Mutational analysis of a minibinder against a YgiT-type zinc finger protein

The target was a bacterial YgiT-type zinc finger domain-containing protein.

Target sequence: MCLHQKRPCECGREEAYIFHRDSILPEEVLVHLYCPQCAVSAPWDERSMVKDGGWILEYDMEAARFYLGQRLGRKDYSPEEIFDQDYCSWYGLTPKDLESSTRLHEELEPLKRTDLKEYIRQIVRRRQEEVLILKGQGWRKAART

Starting binder sequence: PSSSDLEELRELAKIVAEQAGDDSDLKEAVKLLEKYIEMEENGDDPDEAKKVLRRVIDLMRDNFELFFILMYFLGPLFDGRGFGSFSDFYRFFR

Computed backbone of the complex, before any changes:
């Protein structure tokens, strides 16, 4: 299971880490990625697009349904279902959750050497606190946890 | 994996077990994670250990909070350098 793919947005200003559950959908199914800045002017089409946290993902729905049909025996998926089932969604709870997690682990690194149990406990606690913040901000994956 | 990597996973397993409640998938994931750690400590067949770890990943997938924490601790096992090097990860598990 390859866990993530780094993907720049259409304007190149931002990057996201994308997760492809069980490699069902290949990378090319995500045809466009709009960061909050470029999403403002993106042509919205609910038939192929999903919104999350001010970002827009646009899928090649013909390709997505082909691979879903081939590999899962079902092809009647909406863009929201593709995202919410993690066939092509964020790696983590947000586009940059990997970076946030990395910074958290680095912040707590001094504790790791002196008290490993507390280090792990603090990682879990701080992550749970962040999930509540993300849920309040309306992130789809945080709402599901 | 180093002995310190396995200690990290063991502490994570304890915390996941505390939070599992009645979630049968999380309970089984904890049991298998402990088995994985034991297999690595005993020097068992790496291919068999990977199968156990894959089962843990599959069982935890729907709990994204804990799944992502687990994947952070597993990252060094697969690339040895960090999180951004997983591009060929799919080939490793095929």
């Amino acid at each position: 299971m390859c866990l993530h793919q780094k993907r720049p947005c259409e304007c190149g200003r931002e990057e996201a880490y994308i997760f492809h559950r069980d490699s069902i959908l290949p990378e090319e199914v995500l045809v466009h990625l709009y960061c909050p800045q470029c999403a403002v002017s993106a042509p919205w089409d609910e038939r192929s697009m999903v919104k999350d946290g001010g970002w827009i993902l646009e899928y090649d729905m013909e390709a997505a349904r082909f691979y879903l049909g081939q590999r899962l025996g079902r092809k009647d998926y909406s863009p929201e279902e593709i995202f919410d089932q993690d066939y092509c969604s964020w790696y983590g709870l947000t586009p940059k959750d990997l970076e946030s997690s990395t910074r958290l682990h680095e912040e707590l690194e001094p504790l790791k050497r002196t008290d490993l149990k507390e280090y792990i406990r603090q990682i879990v606690r701080r992550r749970q606190e962040e999930v509540l913040i993300l849920k309040g901000q309306g992130w789809r994956k945080a709402a599901r946890t | 994996p180093s002995s310190s990597d396995l200690e990290e996973l063991r502490e994570l397993a304890k915390i996941v077990a505390e939070q599992a409640g009645d979630d049968s998938d999380l309970k089984e994931a904890v049991k298998l994670l402990e088995k994985y750690i034991e297999m690595e400590e005993n020097g068992d067949d790496p291919d068999e250990a990977k199968k156990v770890l894959r089962r843990v990943i599959d069982l935890m997938r729907d709990n994204f909070e804990l799944f992502f924490i687990l994947m952070y601790f597993l990252g060094p096992l697969f690339d040895g350098r960090g999180f951004g090097s997983f591009s060929d990860f799919y080939r490793f598990f095929r």

None of the binders was made or assayed, so all structures and binding effects are predictions.

The first candidate changed binder isoleucine 57 to glutamate and arginine 61 to alanine. Ile57 had no steady target contact, whereas Arg61 lay against target Arg21 and formed a salt bridge with target Asp22. In the starting design, the pair seemed unfavorable to predicted binding. No reliable pose emerged, so losing the bridge was only a possible cause, and the start remained the reference.

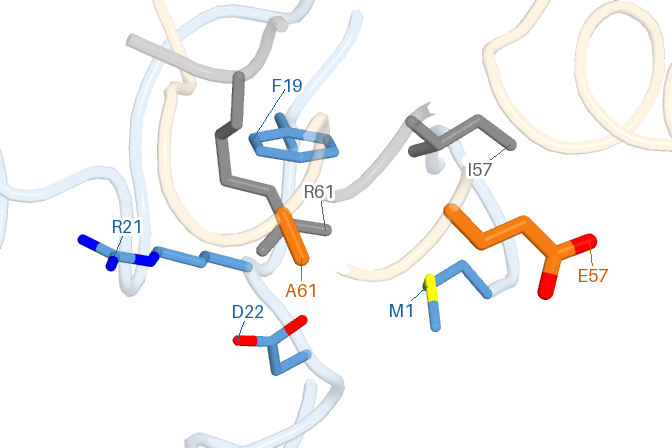
Arginine 61 to alanine and isoleucine 57 to glutamate, overlaid on the earlier pose near target Arg21 and Asp22, with old side chains gray, new ones orange and target residues blue. In every panel, a dashed line is a polar contact in that particular model; only those that persist from model to model count as bonds in the text.

The second candidate changed phenylalanine 64 to proline, leucine 66 to phenylalanine, serine 87 to aspartate and tyrosine 90 to leucine. Phe64 had rested on target Asp86, Arg144 and Thr145, Tyr90 had grazed target His20 and Ser23, and the others had no lasting contact. The set was expected to improve binding and became the reference. In a shifted pose, Pro64 met target Leu93 and Thr145, and Phe66 reached target Val124. This nonpolar packing may have helped, although no mutation was isolated.

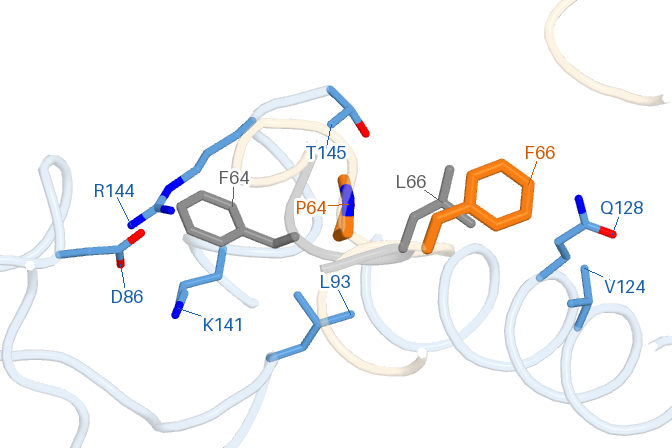
Phenylalanine 64 to proline and leucine 66 to phenylalanine, with target Leu93, Val124 and Thr145.

The third candidate changed isoleucine 15 to valine, alanine 49 to isoleucine, phenylalanine 68 to lysine and phenylalanine 89 to leucine. Of these, only Ile15, on target Ile120, Arg121 and Val124, and Phe68, on target Tyr91, Gly92, Asp97, Leu98 and Ser101, had made contact. The predicted result was much poorer binding, and the set was dropped. No dependable pose was found, but a partly buried lysine near target Arg127 could have been costly.

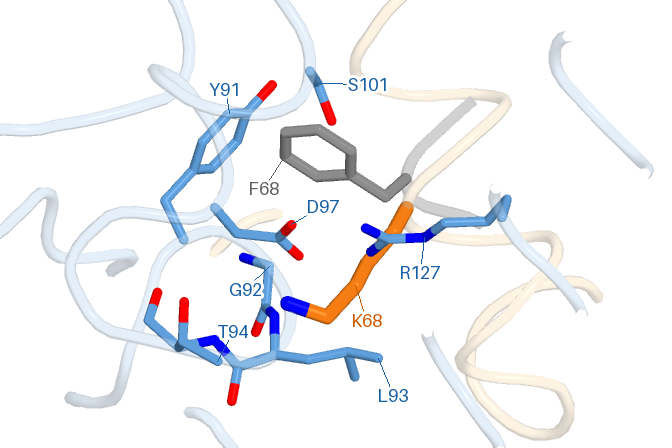
Phenylalanine 68 to lysine, overlaid on the earlier pose near target Tyr91, Ser101 and Arg127.

The fourth candidate changed isoleucine 69 to proline and phenylalanine 89 to methionine. Ile69 had touched target Ile123, Val124 and Arg127, while Phe89 was not engaged. Once both were made, the modelled interaction was about as strong as in the reference, which was retained. Pro69 kept only target Ile123, but a salt bridge between binder Glu18 and target Arg121 may have compensated.

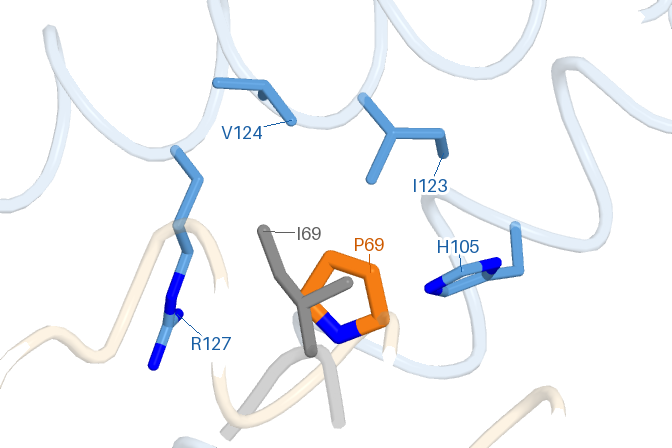
Isoleucine 69 to proline, with target Ile123, Val124 and Arg127.

The fifth candidate changed only leucine 12, which sat on target Ile120, to methionine. Grafting this onto the reference loosened its predicted grip, and it was discarded. Met12 still reached target Ile120, but the pose moved and binder Tyr72 lost target Thr102. Branched leucine probably fitted this nonpolar spot better than a longer, flexible chain.

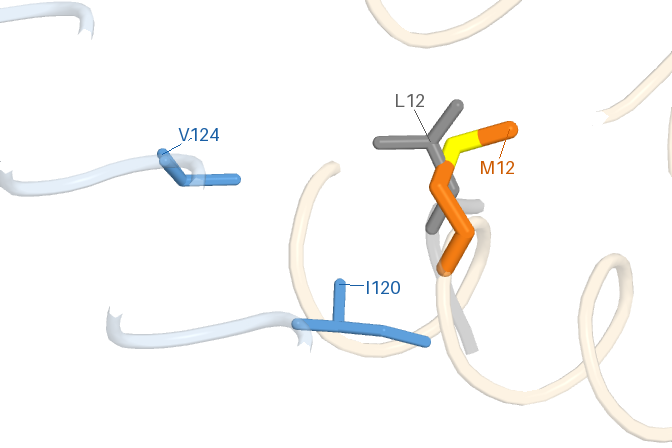
Leucine 12 to methionine, with target Ile120 and Val124.

The sixth candidate changed glutamate 65, which lay against target Gln128 and Val131, to glutamine. With this swap the design was a stronger binder in the model and became the reference. Gln65 contacted target Val124, Arg127 and Gln128, while salt bridges formed from binder Glu18 to target Arg121 and from binder Arg61 to target Asp86. A neutral amide of the same length was presumably easier to bury against this partly nonpolar helix face.

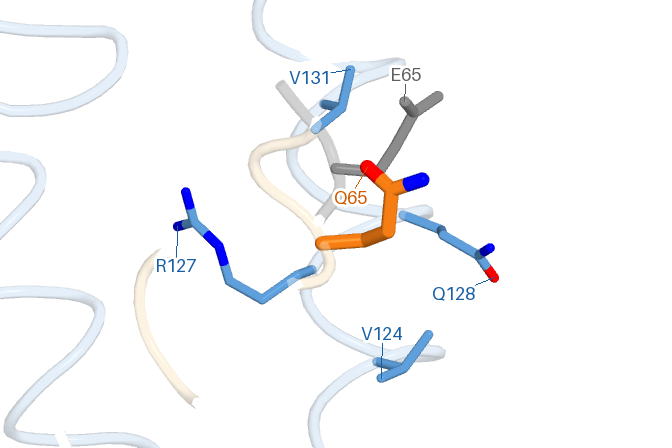
Glutamate 65 to glutamine, with target Val124, Arg127, Gln128 and Val131.

The seventh candidate changed phenylalanine 67 to methionine, phenylalanine 73 to serine, phenylalanine 89 to histidine and arginine 91 to alanine. Phe67 had touched target Tyr91, Phe73 had covered target Tyr119 and Ile120, Phe89 had brushed target Leu3, and Arg91 was free. The combination appeared inconsequential for predicted binding and was not kept. Met67 and Ser73 lost their contacts, but in a shifted pose His89 reached target Leu98 and binder Arg61 hydrogen bonded to the backbone of target Asp84. Gains and losses may have balanced.

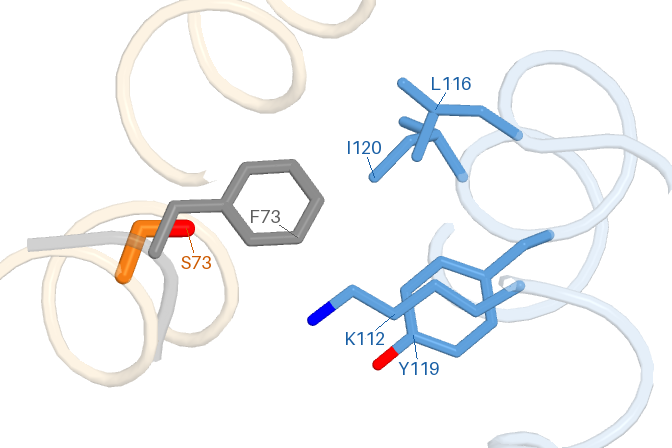
Phenylalanine 73 to serine, with target Tyr119 and Ile120.

The eighth candidate changed arginine 54 to tyrosine, proline 64 to aspartate, phenylalanine 68 to tryptophan and arginine 94 to serine. Arg54 had no steady partner, Pro64 touched target Leu93, Val131 and Thr145 and made a backbone hydrogen bond to target Arg127, Phe68 lay between target Tyr91 and Ser101, and Arg94 paired with target Glu27. These mutations were expected to weaken binding greatly and were rejected. The pose shifted, and the hydrogen bond, the Arg94 pairing and the bridge from binder Arg61 to target Asp86 disappeared. A charge beside target Leu93 and a bulkier ring at binder position 68 were both plausible causes.

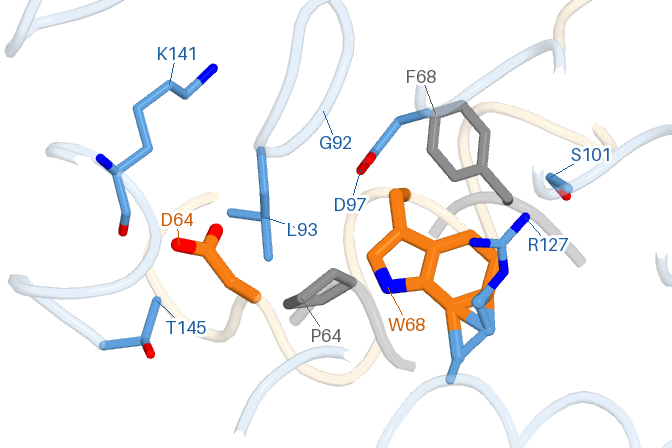
Phenylalanine 68 to tryptophan and proline 64 to aspartate, with target Leu93, Ser101, Arg127 and Thr145.

The ninth candidate changed leucine 90 to phenylalanine and phenylalanine 93 to tyrosine. Leu90 had contacted target Leu3, His4 and Leu98, and Phe93 had skimmed target Leu3. The calculation indicated improved binding, making this the reference. Neither new residue held a steady contact, and although binder Phe67 gained target Phe19, the contacts did not clearly explain the result.

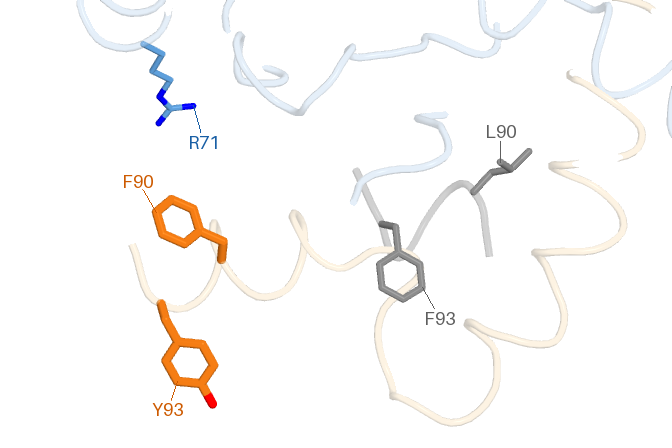
Leucine 90 to phenylalanine and phenylalanine 93 to tyrosine, with the old binder overlaid on the new pose and target Arg71 drawn.

The tenth candidate changed isoleucine 15 to phenylalanine, arginine 61 to glutamine, aspartate 62 to serine and aspartate 87 to glutamate. Ile15 had rested on target Lys117, Ile120 and Arg121, Arg61 and Asp62 had bridged to target Asp86 and Arg144 respectively, and Asp87 had grazed target Cys2. With these in place, the modelled interaction was severely undermined, and the reference stood. Phe15 met target Ile120 and Val124 in a displaced pose that lacked both bridges, along with those from binder Glu18 and Asp58 to target Arg121 and Arg21. This broad loss of charge pairing probably contributed.

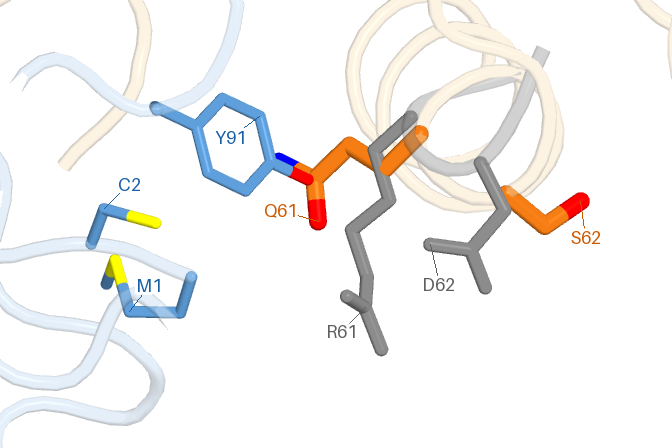
Arginine 61 to glutamine and aspartate 62 to serine, with the old binder overlaid on the new pose near target Met1, Cys2 and Tyr91.

The eleventh candidate changed glutamate 7 to threonine, lysine 50 to serine, glutamine 65 to arginine and isoleucine 69 to methionine. Glu7 had brushed target Leu116, Lys50 was free, Gln65 lay on target Val124 and Gln128, and Ile69 on target His105, Ile120 and Ile123. Adding these mutations loosened the predicted grip, so they were not retained. The binder docked differently, with Arg65 scarcely reaching target Gln128 and Met69 moving to target Val124 and Arg127. Repulsion between binder Arg65 and target Arg127 was one possible reason.

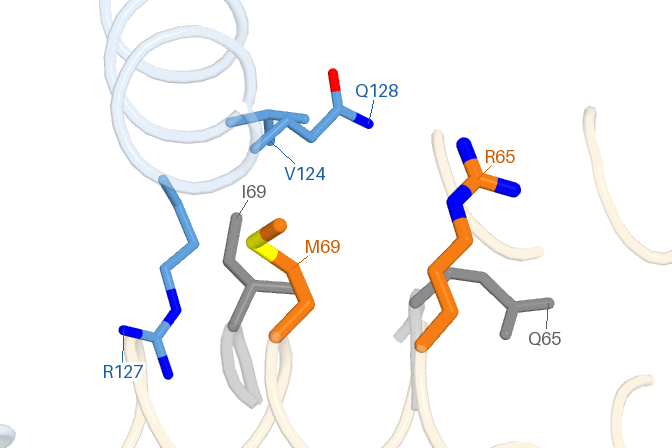
Isoleucine 69 to methionine and glutamine 65 to arginine, with the old binder overlaid on the new pose near target Val124, Arg127 and Gln128.

The twelfth candidate changed arginine 61 to aspartate, tyrosine 72 to threonine, phenylalanine 73 to tyrosine and aspartate 88 to glutamine. Arg61 had paired with target Asp86, Tyr72 had leaned on target His105, Phe73 on target Tyr119 and Ile120, and Asp88 had skimmed target Cys2. The substitutions gave a much weaker predicted binder and were abandoned. As the pose shifted, Asp61 lost contact, Thr72 only grazed target Ser101 and His105, and Tyr73 kept just target Ile120. Charge reversal near target Asp86 and reduced aromatic packing may both have mattered.

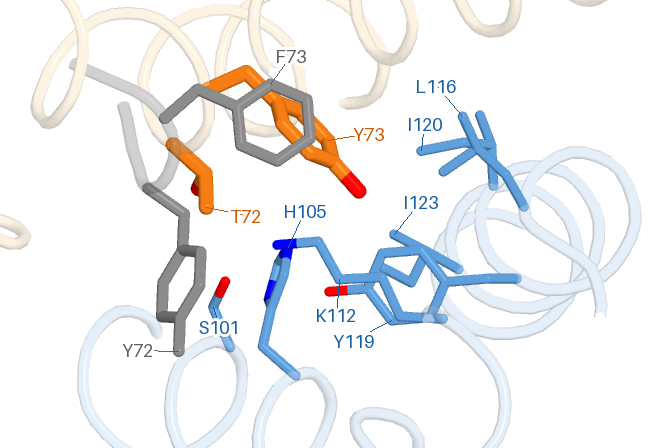
Phenylalanine 73 to tyrosine and tyrosine 72 to threonine, with target His105, Tyr119 and Ile120.

The thirteenth candidate changed isoleucine 15 to valine, aspartate 62 to serine, phenylalanine 68 to glutamine and arginine 94 to asparagine. Ile15 had touched target Lys117, Ile120 and Arg121, Asp62 had paired with target Arg144 while close to the like charge of target Asp86, Phe68 had spanned target Tyr91, Gly92, Asp97, Ser101 and Arg127, and Arg94 was unengaged. The set seemed favorable to computed binding and became the reference. Gln68 hydrogen bonded to target Ser101 and His105, which plausibly suited these polar groups better than a ring. Val15 retained target Ile120 and Arg121, and Ser62 removed both the bridge and the repulsion. Credit could not be apportioned, but the earlier sets containing Val15 or Ser62 had probably suffered from their other mutations.

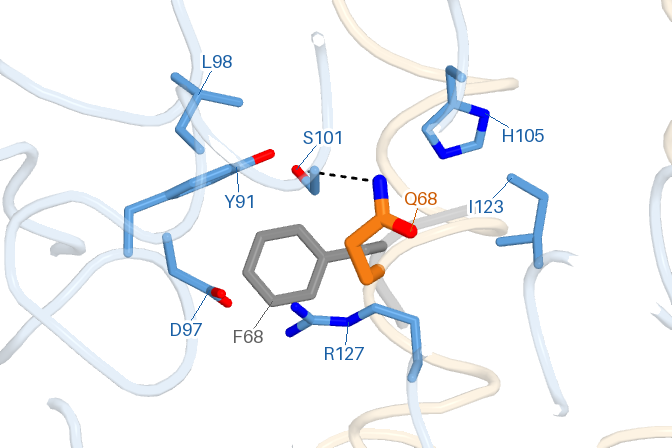
Phenylalanine 68 to glutamine, with target Ser101, His105 and Arg127.

The fourteenth candidate changed valine 56, which had no steady target contact, to isoleucine. This was expected to weaken binding sharply and was rejected. Ile56 made no contact either, yet the pose moved and binder Lys14, Arg54 and Gln65 lost target Lys117, Asp22 and Val124 respectively. The extra carbon may have disturbed the binder's own helix packing.

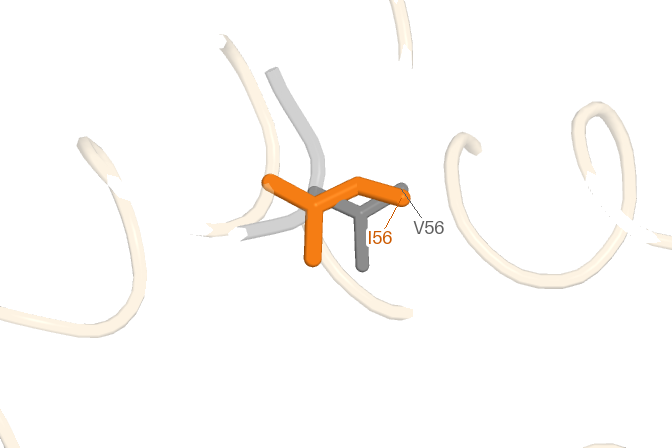
Valine 56 to isoleucine, with no target residue near enough to be drawn.

The fifteenth candidate changed leucine 12 to glutamate, valine 15 to isoleucine, glutamine 65 to asparagine and asparagine 94 to glutamate. Leu12 and Val15 had shared target Ile120, Gln65 had lain on target Val124 and Gln128, and Asn94 had brushed target Asp22. The prediction was far poorer binding, and the reference was unchanged. In a different pose, Glu12 sat on target Ile120, while Ile15 and Asn65 made only glancing contacts. A carboxylate on a nonpolar patch and a shorter amide at binder position 65 were likely liabilities.

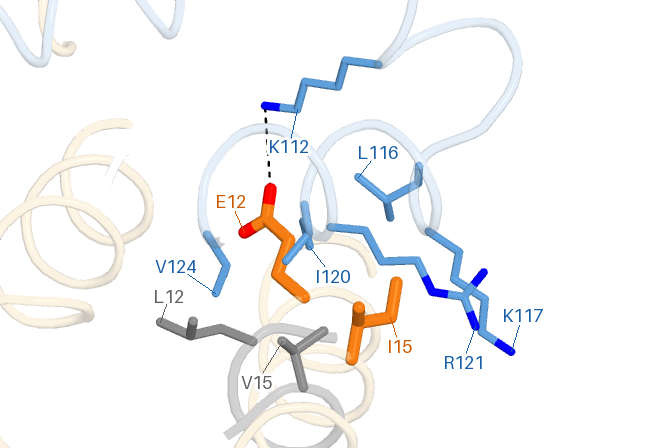
Valine 15 to isoleucine and leucine 12 to glutamate, with target Ile120, Arg121 and Val124.

The sixteenth candidate changed lysine 14 to glutamate and arginine 61 to methionine. Lys14 had lain against target Lys117, and Arg61 had touched target Arg21 and bridged to target Asp86. After both mutations the modelled interaction was undermined, and neither was kept. Glu14 gained a salt bridge with target Lys117 and Met61 met target Phe19 and Arg21. These gains apparently could not offset losing the bridges from binder Arg61 to target Asp86 and from binder Asp58 to target Arg21.

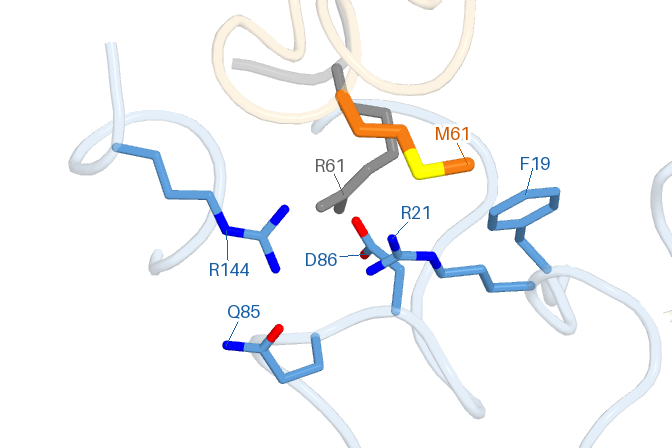
Arginine 61 to methionine, with target Phe19, Arg21 and Asp86.

The seventeenth candidate changed isoleucine 69 to proline and phenylalanine 90 to leucine. Ile69 had contacted target His105, Ile120 and Ile123, and Phe90 had grazed target Asp22 and Ser23. Introducing the pair left the predicted grip essentially unchanged, so the reference stayed. Leu90 remained peripheral and Pro69 again kept only target Ile123, suggesting that a compact nonpolar residue sufficed there.

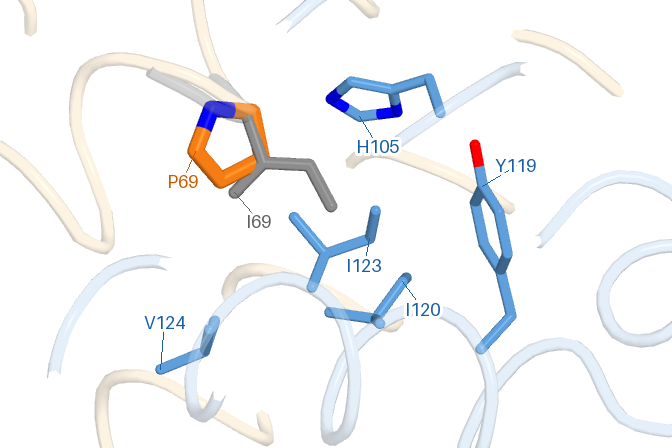
Isoleucine 69 to proline, with target His105, Ile120 and Ile123.

The best design overall was the thirteenth candidate, which also built on the second, sixth and ninth. It had a confidently modelled interface and was predicted to bind far better than the start.

Final binder sequence: PSSSDLEELRELAKVVAEQAGDDSDLKEAVKLLEKYIEMEENGDDPDEAKKVLRRVIDLMRSNPQFFQILMYFLGPLFDGRGFGSFDDFFRFYN

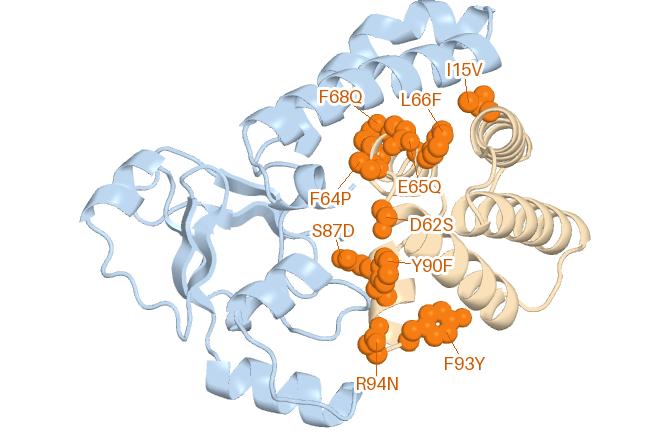
The final complex, with the target pale blue, the binder pale orange and side chains differing from the start as orange spheres.

The predictions favored nonpolar coverage of target Ile120, Ile123 and Val124 by binder Leu12, Val15, Phe66 and isoleucine or proline at position 69, with binder Pro64 against target Leu93 and Tyr72 against target His105. Neutral glutamines suited binder position 65, beside target Val124 and Gln128, and position 68, within hydrogen-bonding reach of target Ser101 and His105. Salt bridges flanked this core, joining binder Glu8, Glu18, Arg54, Asp58 and Arg61 to target Lys112, Arg121, Asp22, Arg21 and Asp86 respectively. Every candidate that replaced Arg61 fared worse, although each carried other mutations. The clearest changes to avoid were methionine at binder position 12 and isoleucine at 56, each tried alone. Combined mutations argued more tentatively against charges at binder positions 12, 64, 65 and 68, and against larger rings at 15 and 68.